A glutamate on a helix of the target, an AbiEii/AbiGii toxin family nucleotidyl transferase from Fibrobacter, hydrogen-bonds to the backbone at the start of the third helix of a 75-residue minibinder. Nearby, the binder's first strand pairs with a largely hydrophobic target strand. All structures and outcomes here are computed predictions; none comes from an experiment.

Target: MTLDLTTGDAIIPHEIEYMYKCVFDDKMIPIIAYPLENVFAEKLDTIVSRGFANTRTRDFYNVYTLYALKKENVNFETLRIALEATSRRRNTFETLEGYPQILESIKVDLVQNDFWRRFVTKNPFAKGITLPQVLDCAKEILDLTEISSNRSPTA

Starting binder and first parent sequence: GDDDDVVDVIKKLAKFFPWPIILYMKDDKFYYAVVDNGKITELESFDSVESLAEFVRDNDYDNLADEAEEKFLNQ

This is the structural model for those sequences.
Amino acid sequence: MTLDLTTGDAIIPHEIEYMYKCVFDDKMIPIIAYPLENVFAEKLDTIVSRGFANTRTRDFYNVYTLYALKKENVNFETLRIALEATSRRRNTFETLEGYPQILESIKVDLVQNDFWRRFVTKNPFAKGITLPQVLDCAKEILDLTEISSNRSPTA
Amino acid sequence: GDDDDVVDVIKKLAKFFPWPIILYMKDDKFYYAVVDNGKITELESFDSVESLAEFVRDNDYDNLADEAEEKFLNQ
Repeated sequence: MTLDLTTGDAIIPHEIEYMYKCVFDDKMIPIIAYPLENVFAEKLDTIVSRGFANTRTRDFYNVYTLYALKKENVNFETLRIALEATSRRRNTFETLEGYPQILESIKVDLVQNDFWRRFVTKNPFAKGITLPQVLDCAKEILDLTEISSNRSPTA
Repeated sequence: GDDDDVVDVIKKLAKFFPWPIILYMKDDKFYYAVVDNGKITELESFDSVESLAEFVRDNDYDNLADEAEEKFLNQ
């Protein structure tokens, strides 16, 4: 009897798998579960890898609002692992590591600023949120993962 | 009914797991569930993996859609 669970490369604590088996009596249940870290990994990799060519302006807003609501639930080591796995799958890892420069380029891009203004005009819930704020939020999250730090310290 | 069984399974999963998105397959039907704070806030059903994956991509989860196709098309 085994759990047939996929979490999109996130690591599941053994305690959660044990409790799952106890509740479902070892039935095989084909599911894909997507933890918060995998949600962030997909959206952050998309934002950075598309750079100034990004047309998914809503992703900037979604990362910002999701982090504002759930930041205390984010495990940044798990998120770093998810970012690495996501970016390897997409062949975007080297681009992702360059996020500080890419995010700054988006901040000053005239087309991206126009997309943001139009997004806010159409979406009343985004009033008062600025493009620098949402990009600074994405940078903060990525900084906390240490994804572009030196490889493991030798300390 | 069948819908009640699916909801019961997802409620049990939501009780124990802090997973915001759950995809589930039963009897050639496919489900997308959003869970917040242990409660189901969205539940959608689909008759094919392709329509599930299209919906997931429309929600900007391209890798999740790919994983659904990989896992659910093979079984």

Trial 1 combines the binder mutations p.Asp8Glu, p.Trp19Phe, p.Asn63Val and p.Asp66Glu, and predicted affinity rises. In helix 3, Val63 keeps the backbone hydrogen bond to that glutamate, Glu42, and adds packing against target Arg89 and Arg90, while the longer Glu66 reaches Arg89 for a salt bridge. Loop residue Phe19 touches less than tryptophan did, and position 8 makes no lasting contact. Credit cannot be divided, and all four enter the parent sequence.

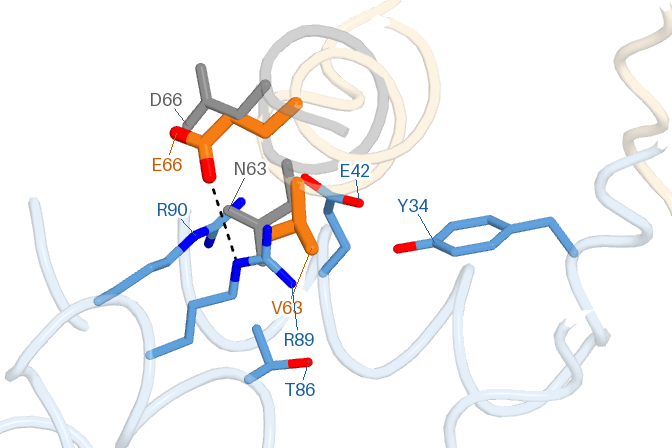
Mutations p.Asn63Val and p.Asp66Glu near Glu42, Arg89 and Arg90, with old side chains gray, new ones orange and target residues blue. In every panel, a dashed line is a polar contact in that particular model; the text follows the consensus of the predictions, so the two can differ.

Trial 2, p.Pro18Leu, leaves predicted affinity about level. Either loop residue lies against target Leu36 and Asn73 and makes a main-chain hydrogen bond with Leu36, which may explain the tolerance. Proline stays.

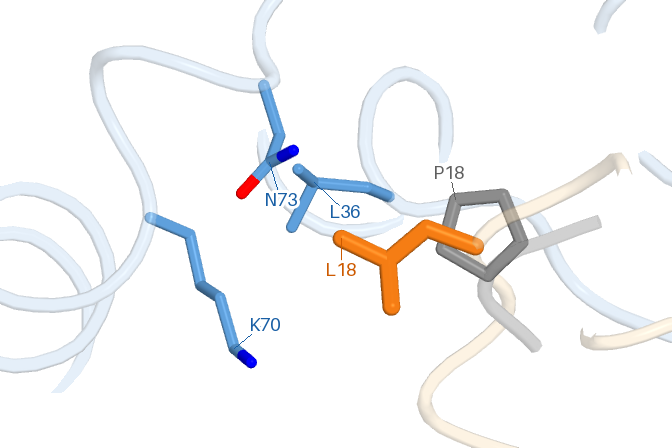
Mutation p.Pro18Leu beside target Leu36 and Asn73.

Trial 3 brings p.Asp5Leu, p.Val9Leu, p.Met25Phe and p.Leu64Met, a set computed to be strongly unfavorable. No reliable binding arrangement emerges. In the parent sequence, Val9, Met25 and Leu64 rest on target Phe24, Pro30 and Tyr34, respectively, so longer or bulkier replacements may spoil the fit despite being hydrophobic.

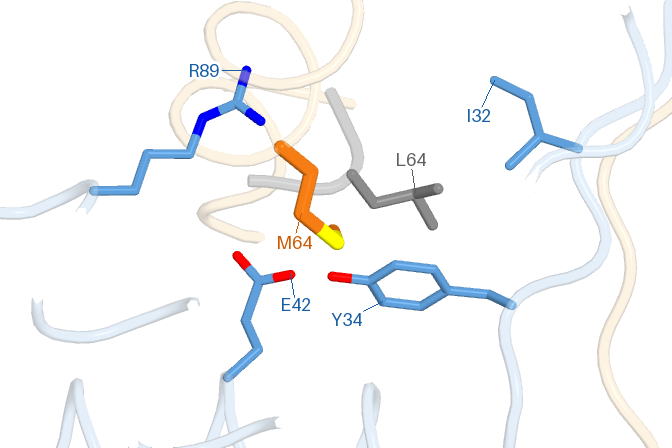
Mutation p.Leu64Met, overlaid on the parent pose, near target Tyr34 and Glu42.

With p.Leu13Asp, p.Tyr61Met, p.Asp62Ala and p.Phe72Leu, trial 4 is expected to give a much weaker binder. Its placement is uncertain, but the old contacts suggest reasons. A charge replaces the leucine against target Ile16, alanine cannot make Asp62's salt bridges to target Arg50 and Arg56, and the aromatic rings at 61 and 72 disappear.

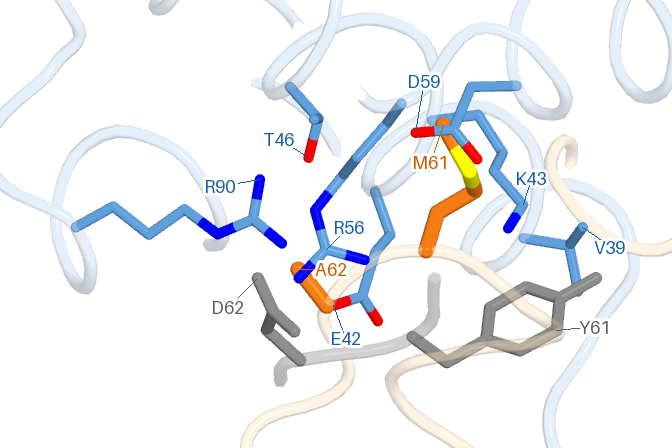
Mutations p.Tyr61Met and p.Asp62Ala, overlaid on the parent pose, near target Glu42, Lys43 and Arg56.

In trial 5, p.Asp60Lys is predicted to diminish binding. The loop aspartate has a salt bridge to target Arg56 and a backbone hydrogen bond to Lys43. Lysine loses both, and its longer, positive side chain probably sits awkwardly beside the arginine.

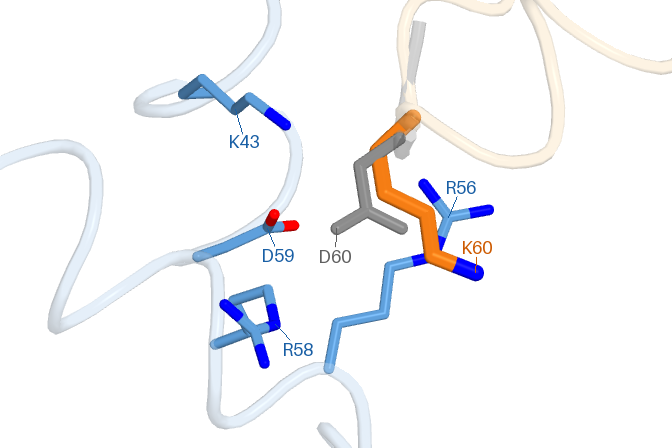
Mutation p.Asp60Lys beside target Lys43 and Arg56.

Trial 6 tries p.Asp60Trp, and predicted affinity falls sharply. The binder finds no convincing position. Taken with the lysine result, this suggests that large side chains fit poorly near target Arg56.

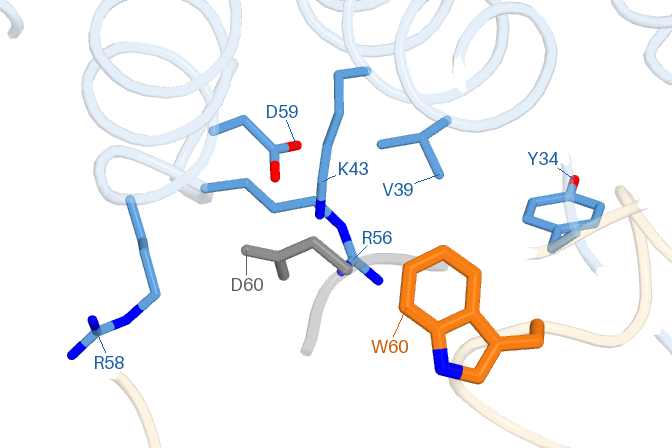
Mutation p.Asp60Trp, overlaid on the parent pose, near target Lys43 and Arg56.

Trial 7, pairing p.Tyr61Phe with p.Val63Gly, is far inferior by the score. No dependable complex results. Tyr61, which lies against target Val39, Glu42 and Lys43, loses its hydroxyl, while glycine removes valine's packing and may loosen the helix turn facing Glu42. Either could be responsible.

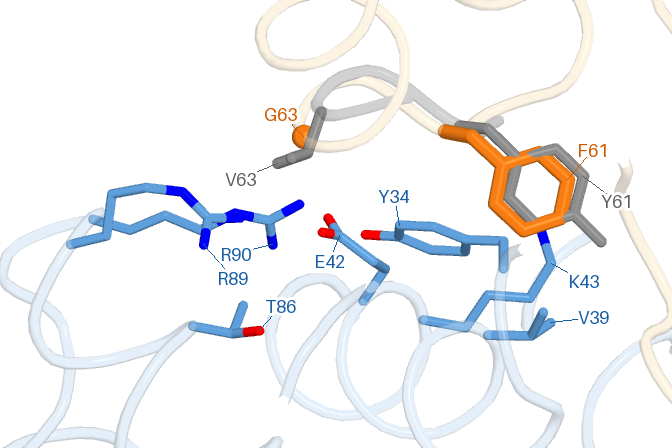
Mutations p.Tyr61Phe and p.Val63Gly near target Val39, Glu42 and Arg89.

In trial 8, p.Glu67Ile is predicted to boost binding. The helix 3 glutamate only grazes the target, whereas isoleucine settles against target Glu15 and Ile32. A nonpolar side chain plausibly suits Ile32 and avoids placing like charges together at Glu15. The parent sequence takes Ile67.

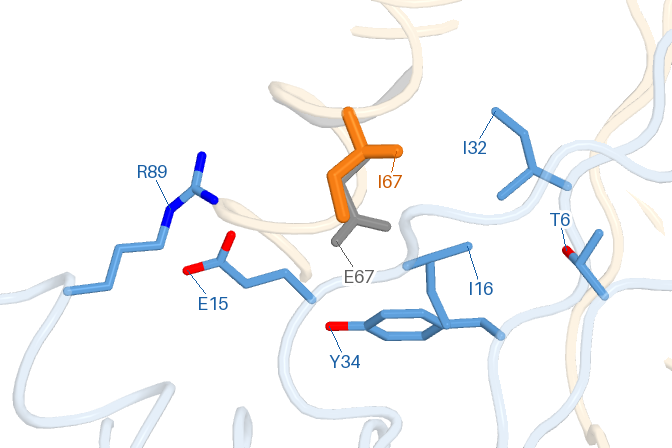
Mutation p.Glu67Ile beside target Glu15 and Ile32.

Trial 9 makes p.Ala68Ser, which is computed to be highly unfavorable. The variant cannot be placed reliably, and alanine's faint contact with target Ile32 does not explain why. Perhaps a hydroxyl disturbs the packing of helix 3 itself.

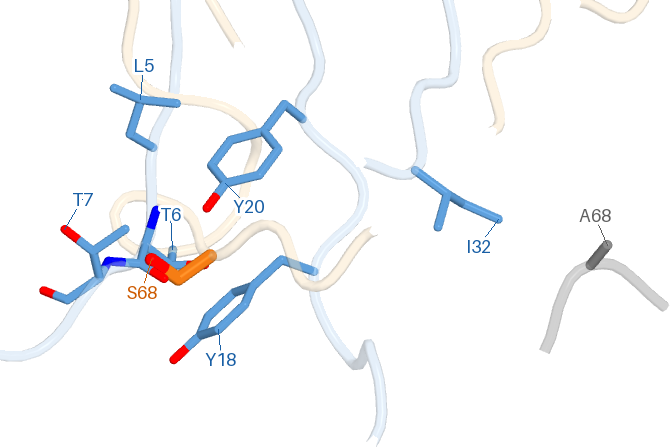
Mutation p.Ala68Ser, overlaid on the parent pose, near target Ile32.

Trial 10, carrying p.Val9Ala and p.Ile22Ala, is expected to yield a stronger binder. Position 9 in helix 1 trades target Ile31 for Tyr20, and position 22 in strand 1 largely withdraws from Ile31 and Ala33. Meanwhile, binder Asp5 and Phe19 gain contacts with target Cys22 and Tyr34, respectively, so smaller side chains may let their surroundings seat better. Both alanines are kept.

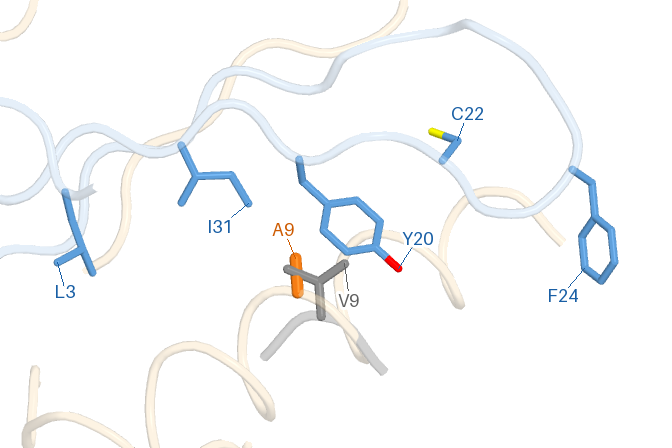
Mutation p.Val9Ala near target Tyr20 and Ile31.

Trial 11 introduces p.Leu13Phe and p.Leu23Phe, and predicted affinity falls steeply. Phe13 keeps target Tyr18 but exchanges Leu5 for Ala33, and Phe23 retains its strand pairing while reaching Tyr34. However, binder Phe17 loses target Ala33 and Pro35, and Phe19 loses Tyr34. The new rings appear to displace existing ones.

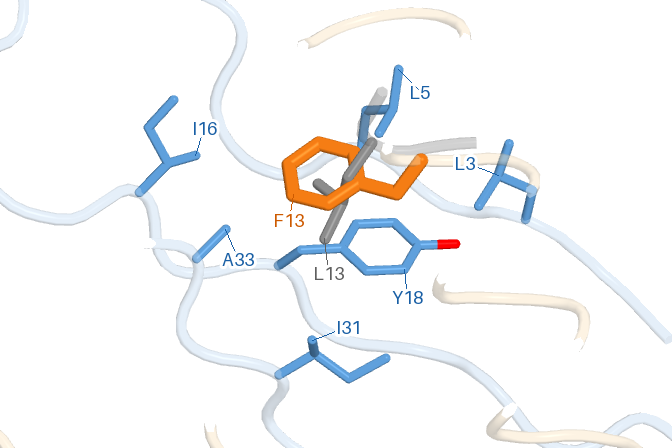
Mutation p.Leu13Phe among target Leu5, Tyr18 and Ala33.

In trial 12, p.Phe16Tyr and p.Val63Met together are computed to be roughly neutral. Tyr16 in helix 1 adds target Leu3, and Met63 adds Thr86 and Arg90. Extra contact need not mean a predicted gain, and the parent sequence stands.

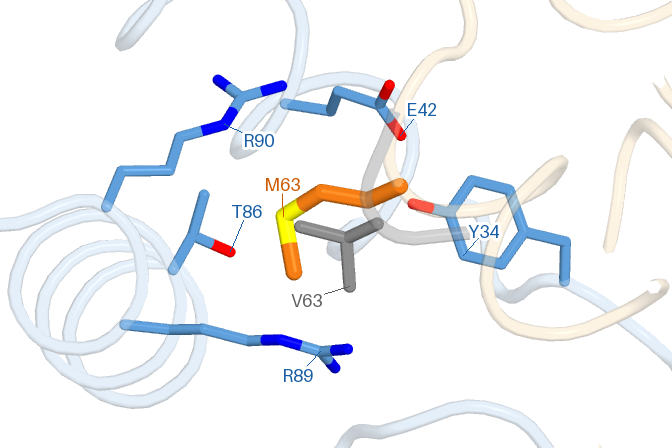
Mutation p.Val63Met near target Thr86, Arg89 and Arg90.

Trial 13, p.Leu13Pro, is inferior by the score. Leucine's packing against target Leu5 and Tyr18 vanishes, as does the hydrogen bond between binder Pro18 and target Leu36. Proline lacks a backbone NH and probably distorts helix 1 and the following loop.

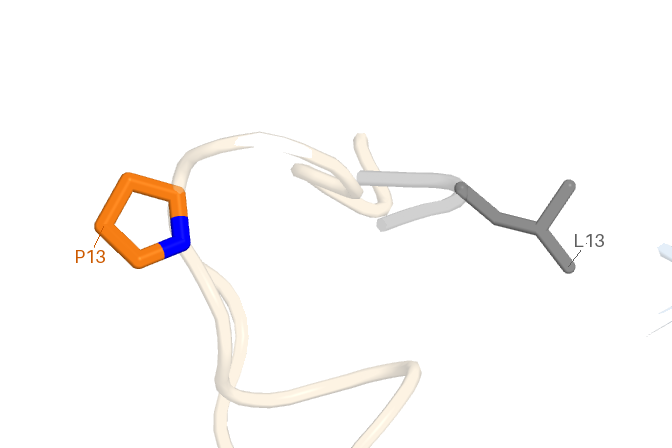
Mutation p.Leu13Pro, with the old binder overlaid on the new pose.

Trial 14 joins p.Asp60Gly to p.Lys71Phe and is superior by the score. Gly60 gives up a salt bridge, now to target Arg50, but also removes a negative charge near target Asp59, and binder Asn59 gains a backbone hydrogen bond to Arg56. In helix 3, Phe71 loses lysine's salt bridge to target Glu17 but extends its packing to Pro30. Loop freedom, reduced repulsion or the new ring could each help, and both mutations are retained.

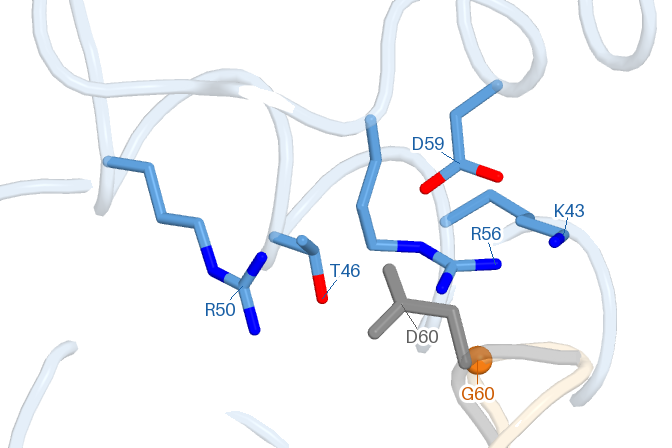
Mutation p.Asp60Gly near target Arg50, Arg56 and Asp59.

In trial 15, p.Phe17Leu, p.Ile21Val, p.Leu23Tyr and p.Phe71Ile are predicted to diminish binding greatly. No trustworthy pose is found. In the parent sequence, Phe17 spans target Ile12, Ile16, Ala33 and Pro35, Ile21 meets Val39, and Leu23 and Phe71 meet Ile32. Shrinking three of these side chains and adding a polar ring probably degrades that hydrophobic fit.

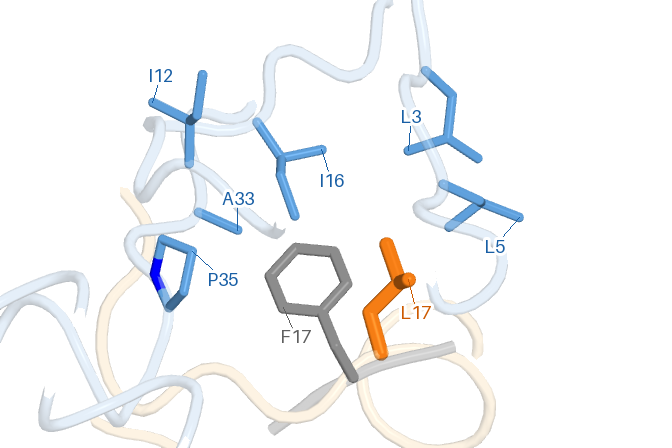
Mutation p.Phe17Leu among target Ile12, Ile16, Ala33 and Pro35.

Trial 16 applies p.Pro20Lys, p.Ile21Phe, p.Ile67Arg and p.Ala68Glu, and a far weaker binder is expected. Lys20 gains a main-chain hydrogen bond with target Tyr34, Phe21 leans on that tyrosine, and Arg67 forms a salt bridge with Glu15, while Glu68 hardly engages. Yet the binder shifts, and its Val6, Pro18 and Leu23 lose their packing against target Ile29, Leu36 and Ile32, respectively. Those losses may outweigh the gains.

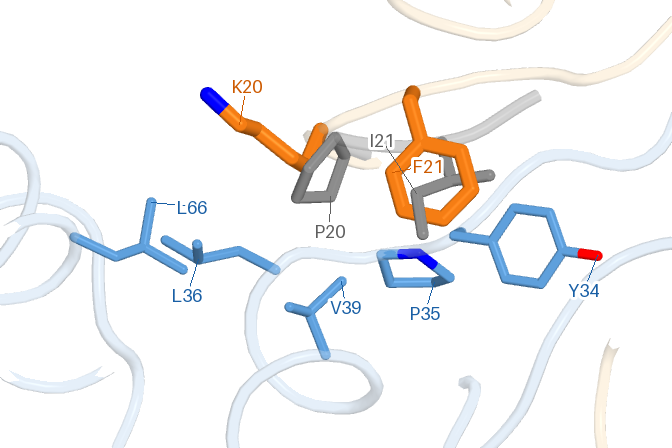
Mutations p.Pro20Lys and p.Ile21Phe near target Tyr34, Leu36 and Val39.

The best design comes from trial 14, includes the mutations of trials 1, 8 and 10, and is predicted to bind far better than the start.

Its sequence: GDDDDVVEAIKKLAKFFPFPIALYMKDDKFYYAVVDNGKITELESFDSVESLAEFVRDNGYDVLAEIAEEFFLNQ

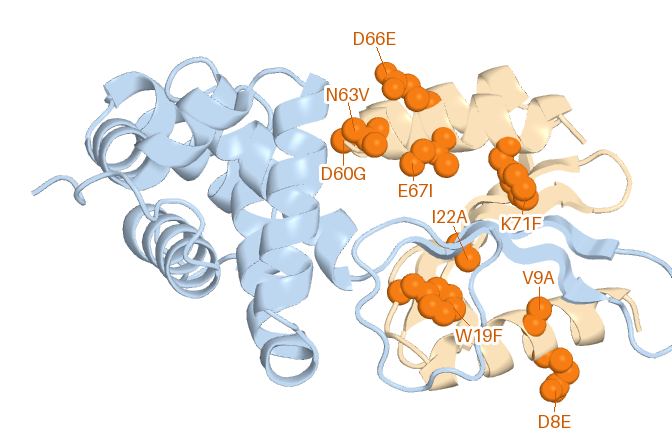
The final complex, with the target pale blue, the binder pale orange and side chains that differ from the start as orange spheres.

The predictions favor a binder anchored through its backbone: positions 18, 21, 23 and 25 pair with target Leu36, Tyr34, Ile32 and Pro30, and positions 62 to 64 hydrogen-bond to Glu42. Around these anchors they favor closely fitted hydrophobic side chains, with binder Leu13 on target Tyr18, Phe17 by Ile16 and Pro35, Ile67 against Glu15, and Leu23, Phe71 and Phe72 on Ile32. Binder Tyr61 and Asp62 suit the charged patch around Glu42.

Small residues are favored at binder positions 9, 22, 60 and 68, although the gains involving the first three come from combined mutations. The predictions argue against large side chains at 60, serine at 68 and proline at 13, and, less certainly, against glycine at 63 or aromatic rings at 13 and 23.